Designing a nanobody against an ANR family regulator from Budvicia aquatica

The target is an ANR family transcriptional regulator from Budvicia aquatica, possibly just one domain of it, and the binder is a nanobody (VHH).

Target sequence: MMSQRVLTWSGSNYSELARVAAEKERAHDWVEAITQWEQAAYMAKFPENRAWATARAEACRHRCAQTRRGLT

Starting nanobody: QVQLVESGGGLVQAGGSLRLSCAASGFLTSDAIMHWYRQAPGKEREWVAAILRSIGETHYADSVKGRFTISRDNAKNTVYLQMNSLKPEDTAVYYCNVRDFDYGVGPKSYWGQGTQVTVSA

Predicted complex (target, then binder):
């Protein structure tokens, strides 16, 4: 057996997606953090988690715009 | 370190009203989200309401929509819960919770000690 196919992570639950998103945000990896927070919001079962993940994605967009100078 | 202190709980008859307050001490970012949760005896803690600190956008659990109103006063670092048309089912310890993000260590969650609300029939 040569190599295994890359396993998908599409089955990840909210908690795991949010953990990865937070790691990317802490590292100032804004584009990836936005993506991961939006995925967490989509997977959230509870409204408070959806609101949190949505707010974090927006915070990351503002930080991303600041580093690109002139974006609003 | 953020500390949260709830107040305003008590005993009230069904149909009555109470206003809860939660004062935060310490630094919160503009991105913080302020929440109320409640826990009835023998049940899991349940989310009640949230308000975004920056823009004041509010969210409510279905069980409280139209009866409860969350608000905040950013100058006082305080969140409020106005509870109207109270029912015996609203009996619980009510907890203030704040979620924020520390760019040194990541997400932070702060909890108060809770305030008892008891609604008699």
């Amino acid at each position: 057996m040569m190599s295994q196919r890359v396993l998908t992570w599409s089955g990840s639950n909210y908690s795991e997606l949010a953990r990865v998103a937070a790691e990317k945000e802490r590292a100032h990896d804004w584009v990836e953090a936005i993506t991961q927070w939006e995925q967490a919001a989509y997977m959230a079962k509870f409204p408070e988690n959806r609101a949190w993940a949505t707010a974090r994605a927006e915070a990351c967009r503002h930080r991303c715009a600041q580093t690109r100078r002139g974006l609003t | 370190q953020v500390q949260l202190v709830e107040s305003g709980g008590g005993l009230v008859q069904a149909g009555g009203s109470l206003r809860l307050s939660c004062a935060a001490s310490g630094f919160l970012t503009s991105d913080a989200i302020m929440h109320w949760y409640r826990q009835a005896p023998g049940k899991e803690r349940e989310w009640v309401a949230a308000i975004l600190r920056s823009i004041g956008e509010t969210h409510y659990a279905d069980s409280v929509k139209g009866r409860f109103t969350i608000s905040r006063d950013n100058a006082k670092n305080t969140v409020y819960l106005q509870m109207n048309s109270l029912k015996p089912e609203d009996t619980a310890v009510y907890y203030c919770n704040v979620r924020d993000f520390d760019y040194g260590v990541g997400p932070k969650s702060y909890w108060g000690q809770g305030t008892q609300v008891t609604v008699s029939a």

The site is a helical surface that includes target Ala22, Glu25 and Arg26 and the stretch from Pro47 to Arg63. The starting nanobody meets it largely through CDR3, with further contacts from CDR1, CDR2 and framework Trp47. Numbering runs sequentially along each chain, with no antibody scheme. All the complexes here are computer models, so structures and binding outcomes alike are predicted rather than measured. Each variant is compared with its parent, the best design up to that point.

1. Y103S appears detrimental to predicted binding. In the parent, Tyr103 of CDR3 hydrogen-bonds to target Glu25 and Arg56 and lies against Glu25, Trp30 and Arg63. With serine there, the model cannot place the nanobody reliably. Serine keeps a hydroxyl but has neither the ring nor the reach, which probably puts those partners out of range. The starting design remains the parent.

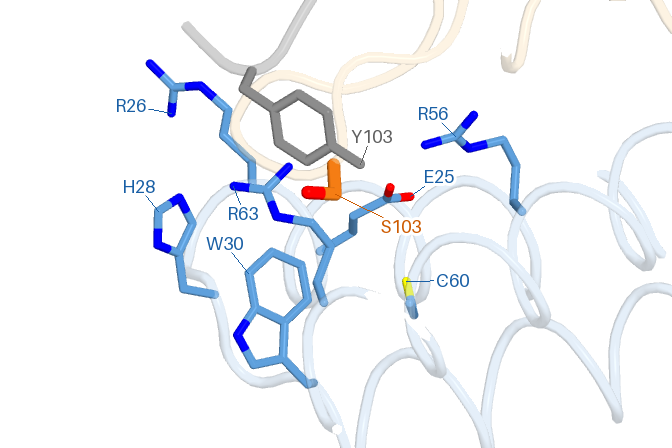
Y103S laid onto the parent's pose near target Glu25, Trp30, Arg56 and Arg63, with the old side chain in gray, the new one in orange and target residues in blue. The close-ups each come from a single predicted structure, whose polar contacts are dashed; the discussion ignores those that don't recur across predictions.

2. G104Y versus the parent: weaker predicted binding. Gly104 in CDR3 makes a backbone hydrogen bond to target Arg26, and the tyrosine variant has no dependable pose. Glycine fits tight spaces and allows backbone angles that other residues resist, so a bulky ring may disturb the turn that presents this bond. Gly104 stays.

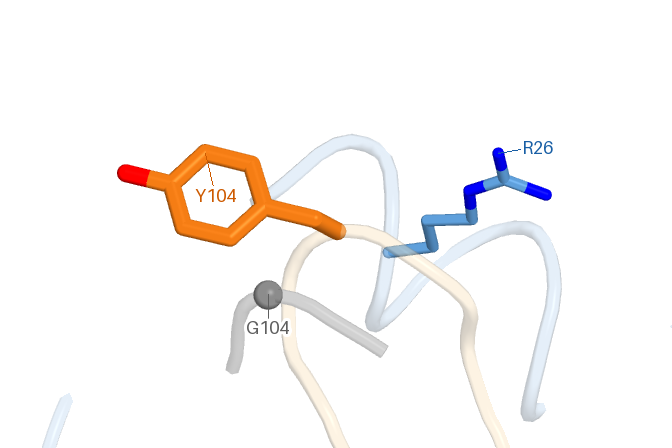
G104Y beside target Arg26.

3. Set against the parent, G106N is predicted to underperform. Gly106, further along CDR3, only grazes target Arg26, yet asparagine leaves the docking uncertain. So faint a contact does not explain the loss, though an effect on loop shape is possible. The parent is unchanged.

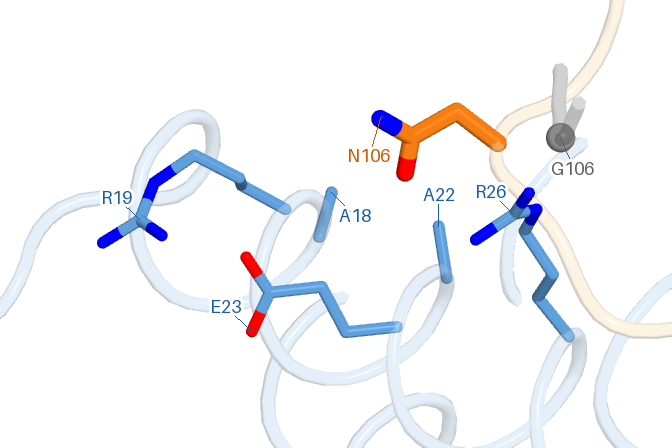
G106N laid onto the parent's pose, near target Ala18, Arg19, Ala22, Glu23 and Arg26.

4. The I33V/P107E variant is predicted to bind more strongly than the parent. In CDR1, Ile33 rests on target Trp52 and Ala55, while the shorter valine keeps only Trp52. In CDR3, Pro107 sits against target Ala22, whereas glutamate lies against Trp52. Binder Tyr103 gains a backbone hydrogen bond to target Arg26 and contact with His28, but loses its bond to Arg56, and binder Arg99 loses its bond to target Asn49. Removing proline may let the loop settle better around the tryptophan, but neither mutation is tested alone. Both carry forward in the new parent.

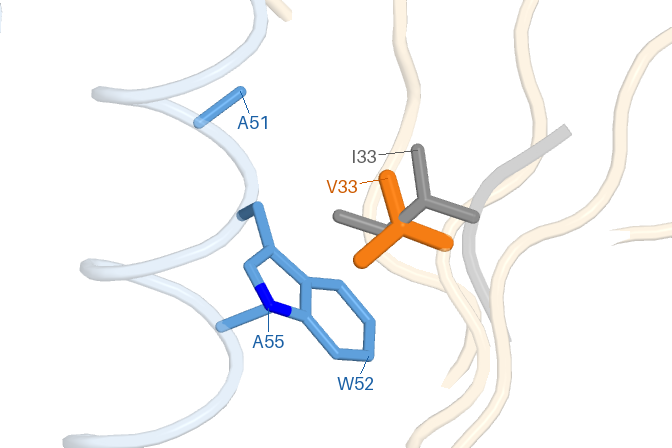
I33V next to target Ala51, Trp52 and Ala55.

5. Carrying V33S/E107V, the nanobody is probably a weaker binder than the parent in the model. Both positions face target Trp52. Ser33 only brushes it, while Val107 still lies against it as glutamate does. Binder Arg99 recovers its hydrogen bond to target Asn49, evidently without making up the difference. Less nonpolar cover on the tryptophan is a plausible cause, although losing the glutamate could also matter. Val33 and Glu107 stay.

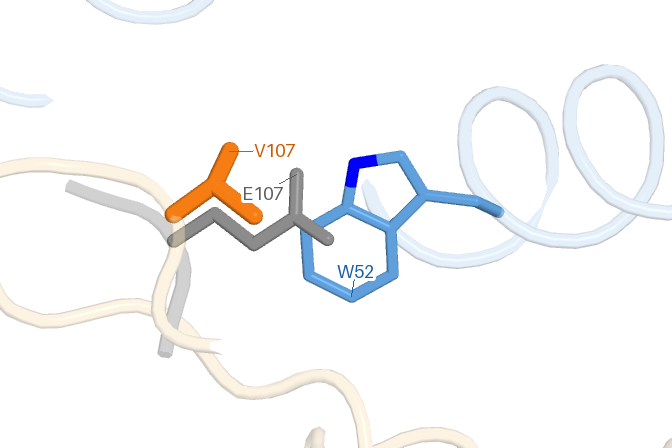
E107V against target Trp52.

6. Y103S, made on the current parent, appears unfavorable for predicted binding. Here the binder's Tyr103 hydrogen-bonds to target Glu25 and Arg63, contacts His28 and Trp30, and bonds to Arg26 through its backbone. Serine retains just a faint touch on Arg26, and neighboring Gly104 loses its own backbone bond to that arginine. This suggests that the tyrosine helps hold the whole loop tip in place, and it is retained.

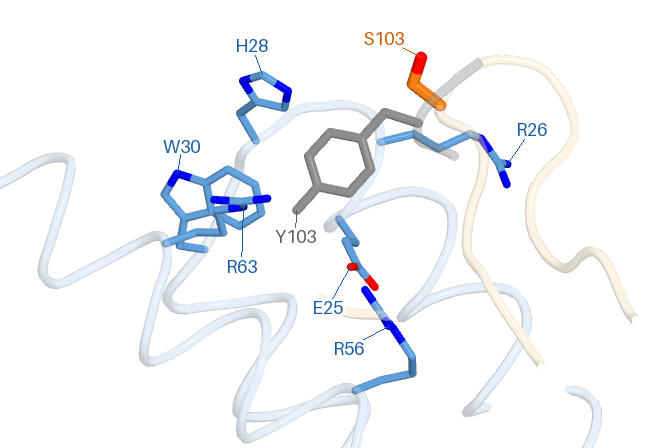
Y103S among target Glu25, Arg26, His28, Trp30, Arg56 and Arg63.

7. Y103N versus the parent: predicted to be weaker. Asparagine can donate and accept hydrogen bonds, but it only skims target Arg26 and His28 and reproduces none of the tyrosine's bonds. Binder Gly104 again lets go of Arg26. As with serine, a short polar group seems unable to stand in for the long aromatic side chain. The parent stands.

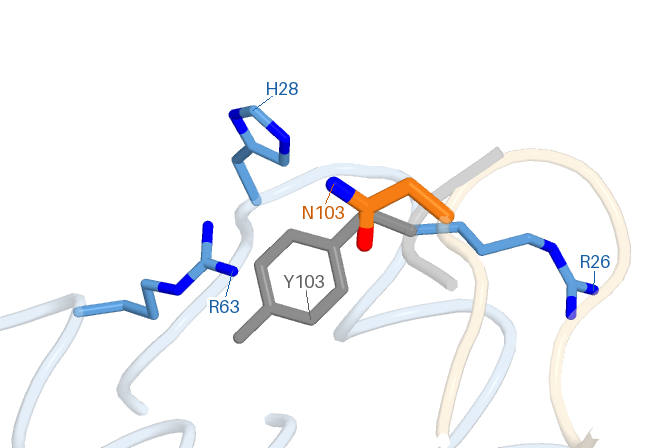
Y103N near target Arg26, His28 and Arg63, with the parent nanobody laid onto the variant's pose.

8. Against the parent, D31Q/V105D is predicted to fall far short. Asp31 in CDR1 makes a backbone hydrogen bond to target Arg56 and rests on Ala59, while Val105 in CDR3 is at the margin of Arg26. The variant yields no trustworthy complex. It removes a negative charge near one arginine and adds one near another, so simply placing an acid close to an arginine is no guarantee of a gain. The two effects cannot be separated, and both mutations are dropped.

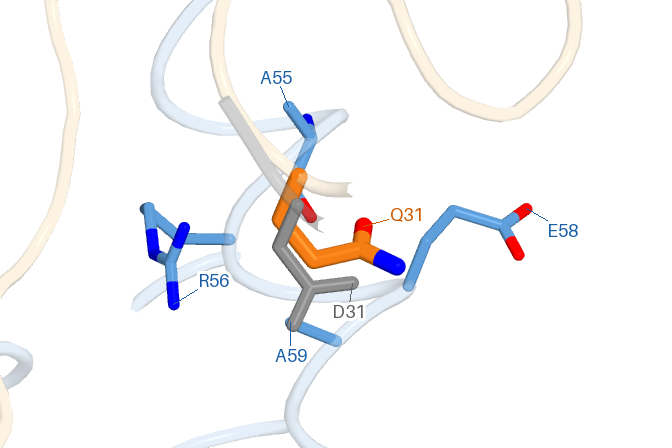
D31Q beside target Ala55, Arg56, Glu58 and Ala59.

9. For H59V/F101R, computed binding is much weaker than the parent's. His59 in CDR2 covers target Ala51, and Phe101 in CDR3 nestles among Ala22, Glu25, Arg26, Trp52 and Arg56. The model finds no convincing placement for the variant. Arg101 would bring a positive charge between two target arginines and into a partly nonpolar spot, which looks costly despite the nearby glutamate. Val59 may contribute too, and neither is kept.

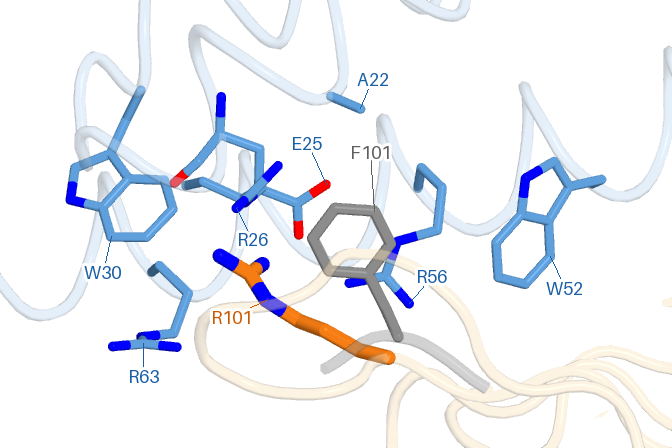
F101R laid onto the parent's pose, among target Ala22, Glu25, Arg26, Trp52 and Arg56.

10. With A50D/Y103F, the nanobody is expected to bind far more weakly than the parent. Ala50 in CDR2 lightly touches target Ala51, and aspartate would put a charge beside that methyl group. Phe103 keeps the ring but lacks the hydroxyl for bonding to target Glu25 and Arg63. Either change could account for the unresolved pose, so this does not prove that the hydroxyl is essential. The parent is retained.

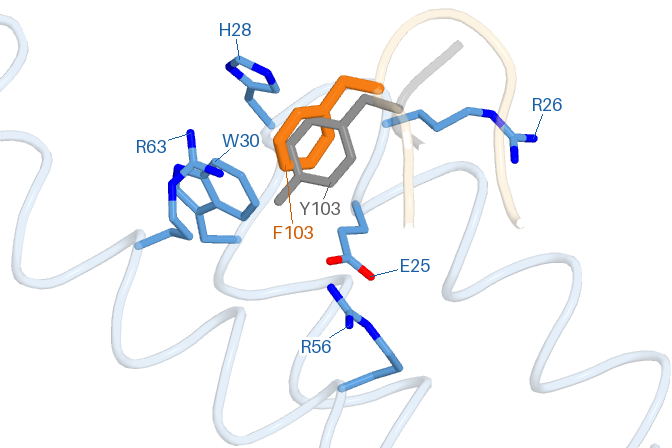
Y103F near target Glu25, His28, Trp30 and Arg63.

11. R99Y appears strongly detrimental to predicted binding. Arg99 of CDR3 lies against target Trp52, and with tyrosine the docking becomes unreliable. Arginine offers an indole ring both a flexible aliphatic stem and a positive group capable of cation–π attraction. A rigid, neutral ring may not fit the same space. Arg99 stays.

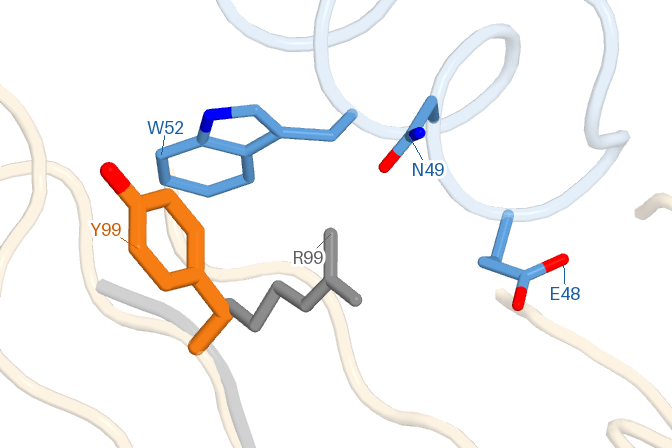
R99Y laid onto the parent's pose, near target Glu48, Asn49 and Trp52.

12. F101I versus the parent: much stronger predicted binding. Phe101 contacts target Ala22, Glu25, Arg26, Trp52 and Arg56, whereas isoleucine keeps only Glu25 and Arg26. The gains come elsewhere: binder Ser30 hydrogen-bonds to target Arg63, binder Asp31 forms a salt bridge with it, and binder Leu52 meets target Ala59. Meanwhile, binder Tyr103 gives up its contact and hydrogen bond with Glu25 and its backbone bond to Arg26. A smaller side chain that is still nonpolar probably lets CDR1 and CDR2 seat more closely. This variant becomes the parent.

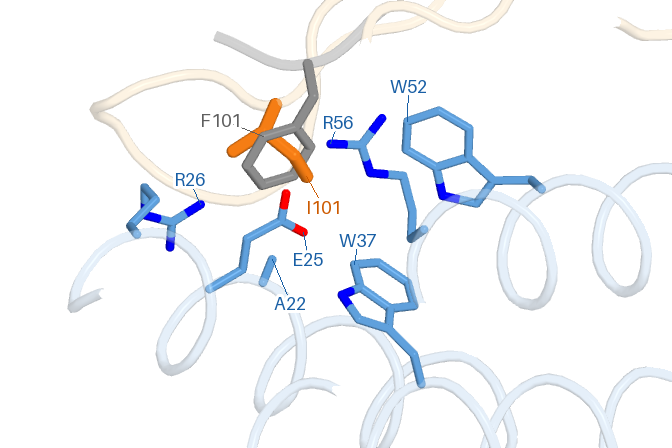
F101I among target Ala22, Glu25, Arg26, Trp37, Trp52 and Arg56.

13. Measured against this parent in the model, D102Q underperforms. Asp102 in CDR3 has only a glancing contact with target Arg26, and glutamine makes no lasting contact at all, although binder Ile101 picks up target Ala22. The contacts say little about the loss. The acid may help through longer-range attraction to the arginine or by shaping the loop, and it is kept.

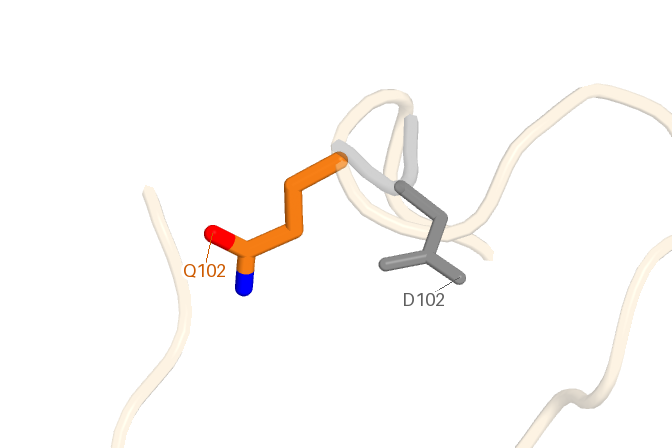
D102Q, with no target residue close enough to be drawn.

14. The D100G/E107P variant has far weaker predicted binding than the parent. In CDR3, Asp100 sits at the edge of target Trp52 and Arg56, and glycine still grazes Trp52. Glu107 by now hydrogen-bonds to Trp52 as well as lying against it, while proline makes no stable contact. The pose shifts, separating binder Ser30 from target Arg63 and binder Asp31 from Ala59. Losing the glutamate's hold is a likely contributor, though glycine could also loosen the loop. Neither mutation carries forward.

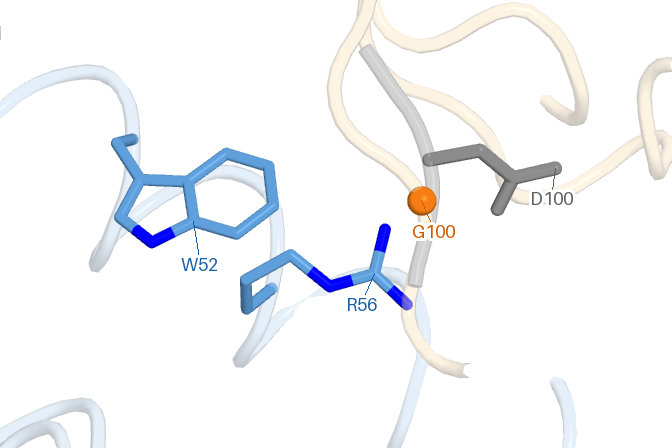
D100G near target Trp52 and Arg56.

15. Carrying L52R/Y103R, the nanobody is predicted to be a much weaker binder than the parent. Leu52 in CDR2 covers target Ala55, Glu58 and Ala59, while Tyr103 at this stage only brushes Arg26. No credible pose emerges. One new arginine replaces a good nonpolar match for the alanines and the other lands near a like charge, so either could be responsible. The parent stands.

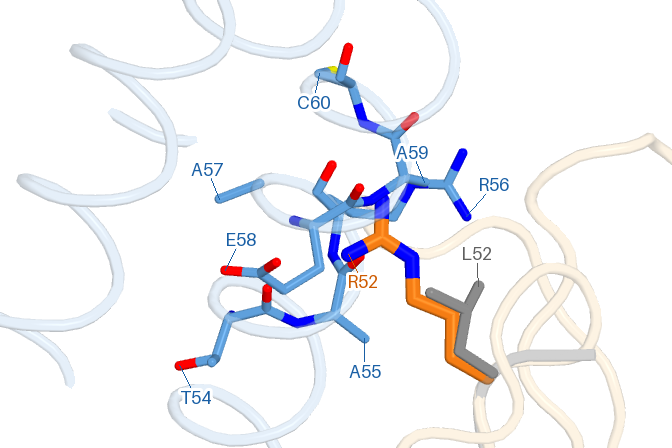
L52R laid onto the parent's pose, beside target Ala55, Arg56, Glu58 and Ala59.

16. D100A/G106Y appears beneficial to predicted binding. Ala100 keeps a light touch on target Trp52 but not on Arg56, and Tyr106 only skims Arg26, where the parent's glycine makes a backbone hydrogen bond. Binder Asp31 gains a salt bridge with target Arg56, though it approaches the like-charged Glu25 and leaves Ala59. Binder Ser30 loses its bond to target Arg63. Removing Asp100 may free Arg56 to pair with Asp31, but the mutations are not isolated and their own contacts do not explain the gain. Position 106 evidently can hold more than glycine in this background. Both mutations are kept.

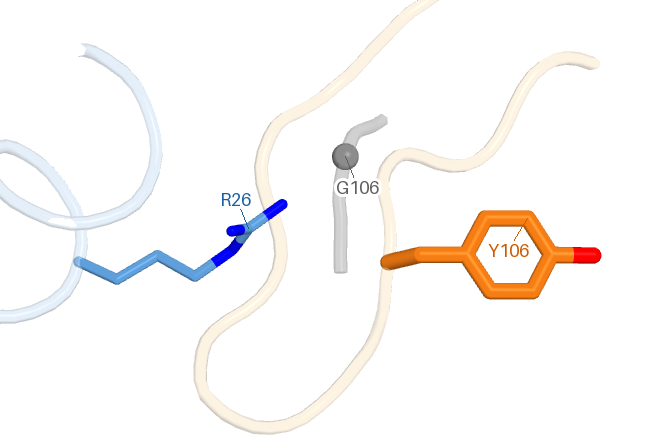
G106Y beside target Arg26.

That variant is the best design overall. It carries I33V/D100A/F101I/G106Y/P107E, has a confidently modelled interface, and is predicted to bind far better than the starting nanobody.

Final nanobody: QVQLVESGGGLVQAGGSLRLSCAASGFLTSDAVMHWYRQAPGKEREWVAAILRSIGETHYADSVKGRFTISRDNAKNTVYLQMNSLKPEDTAVYYCNVRAIDYGVYEKSYWGQGTQVTVSA

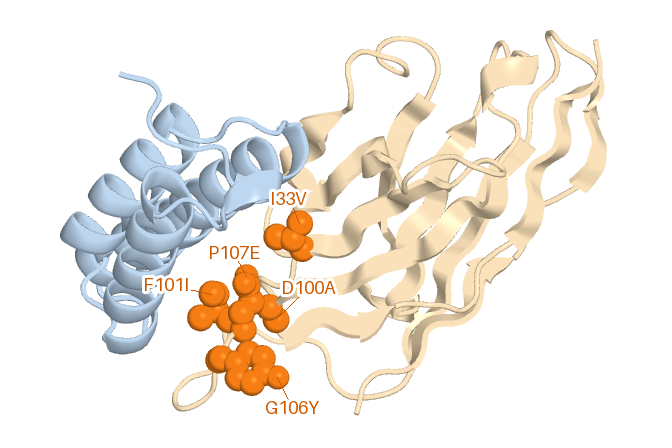
The final complex, with the target in pale blue, the nanobody in pale orange and side chains that differ from the start as orange spheres.

The predictions favor a binder that surrounds target Trp52, using a small nonpolar residue at 33, arginine at 99 and a hydrogen-bonding glutamate at 107. At 101 they prefer compact, nonpolar isoleucine, which in the final model contacts target Glu25, Arg26, Trp52 and Arg56. Binder Asp31 pairs with Arg56, while the CDR3 backbone bonds to Arg26, finally through Val105. Binder Trp47, Leu52 and His59 cover the alanine-rich stretch around target Ala51, Ala55 and Ala59, with binder Ile55 reaching target His62.

The models also favor keeping Asp102, Tyr103 and Gly104, although the tyrosine's direct role fades as the interface rearranges. They disfavor short polar residues at 103 and tyrosine at 99 or 104. New charges at 50, 52, 101, 103 or 105 and a return to proline at 107 also look risky, but that evidence comes only from paired mutations.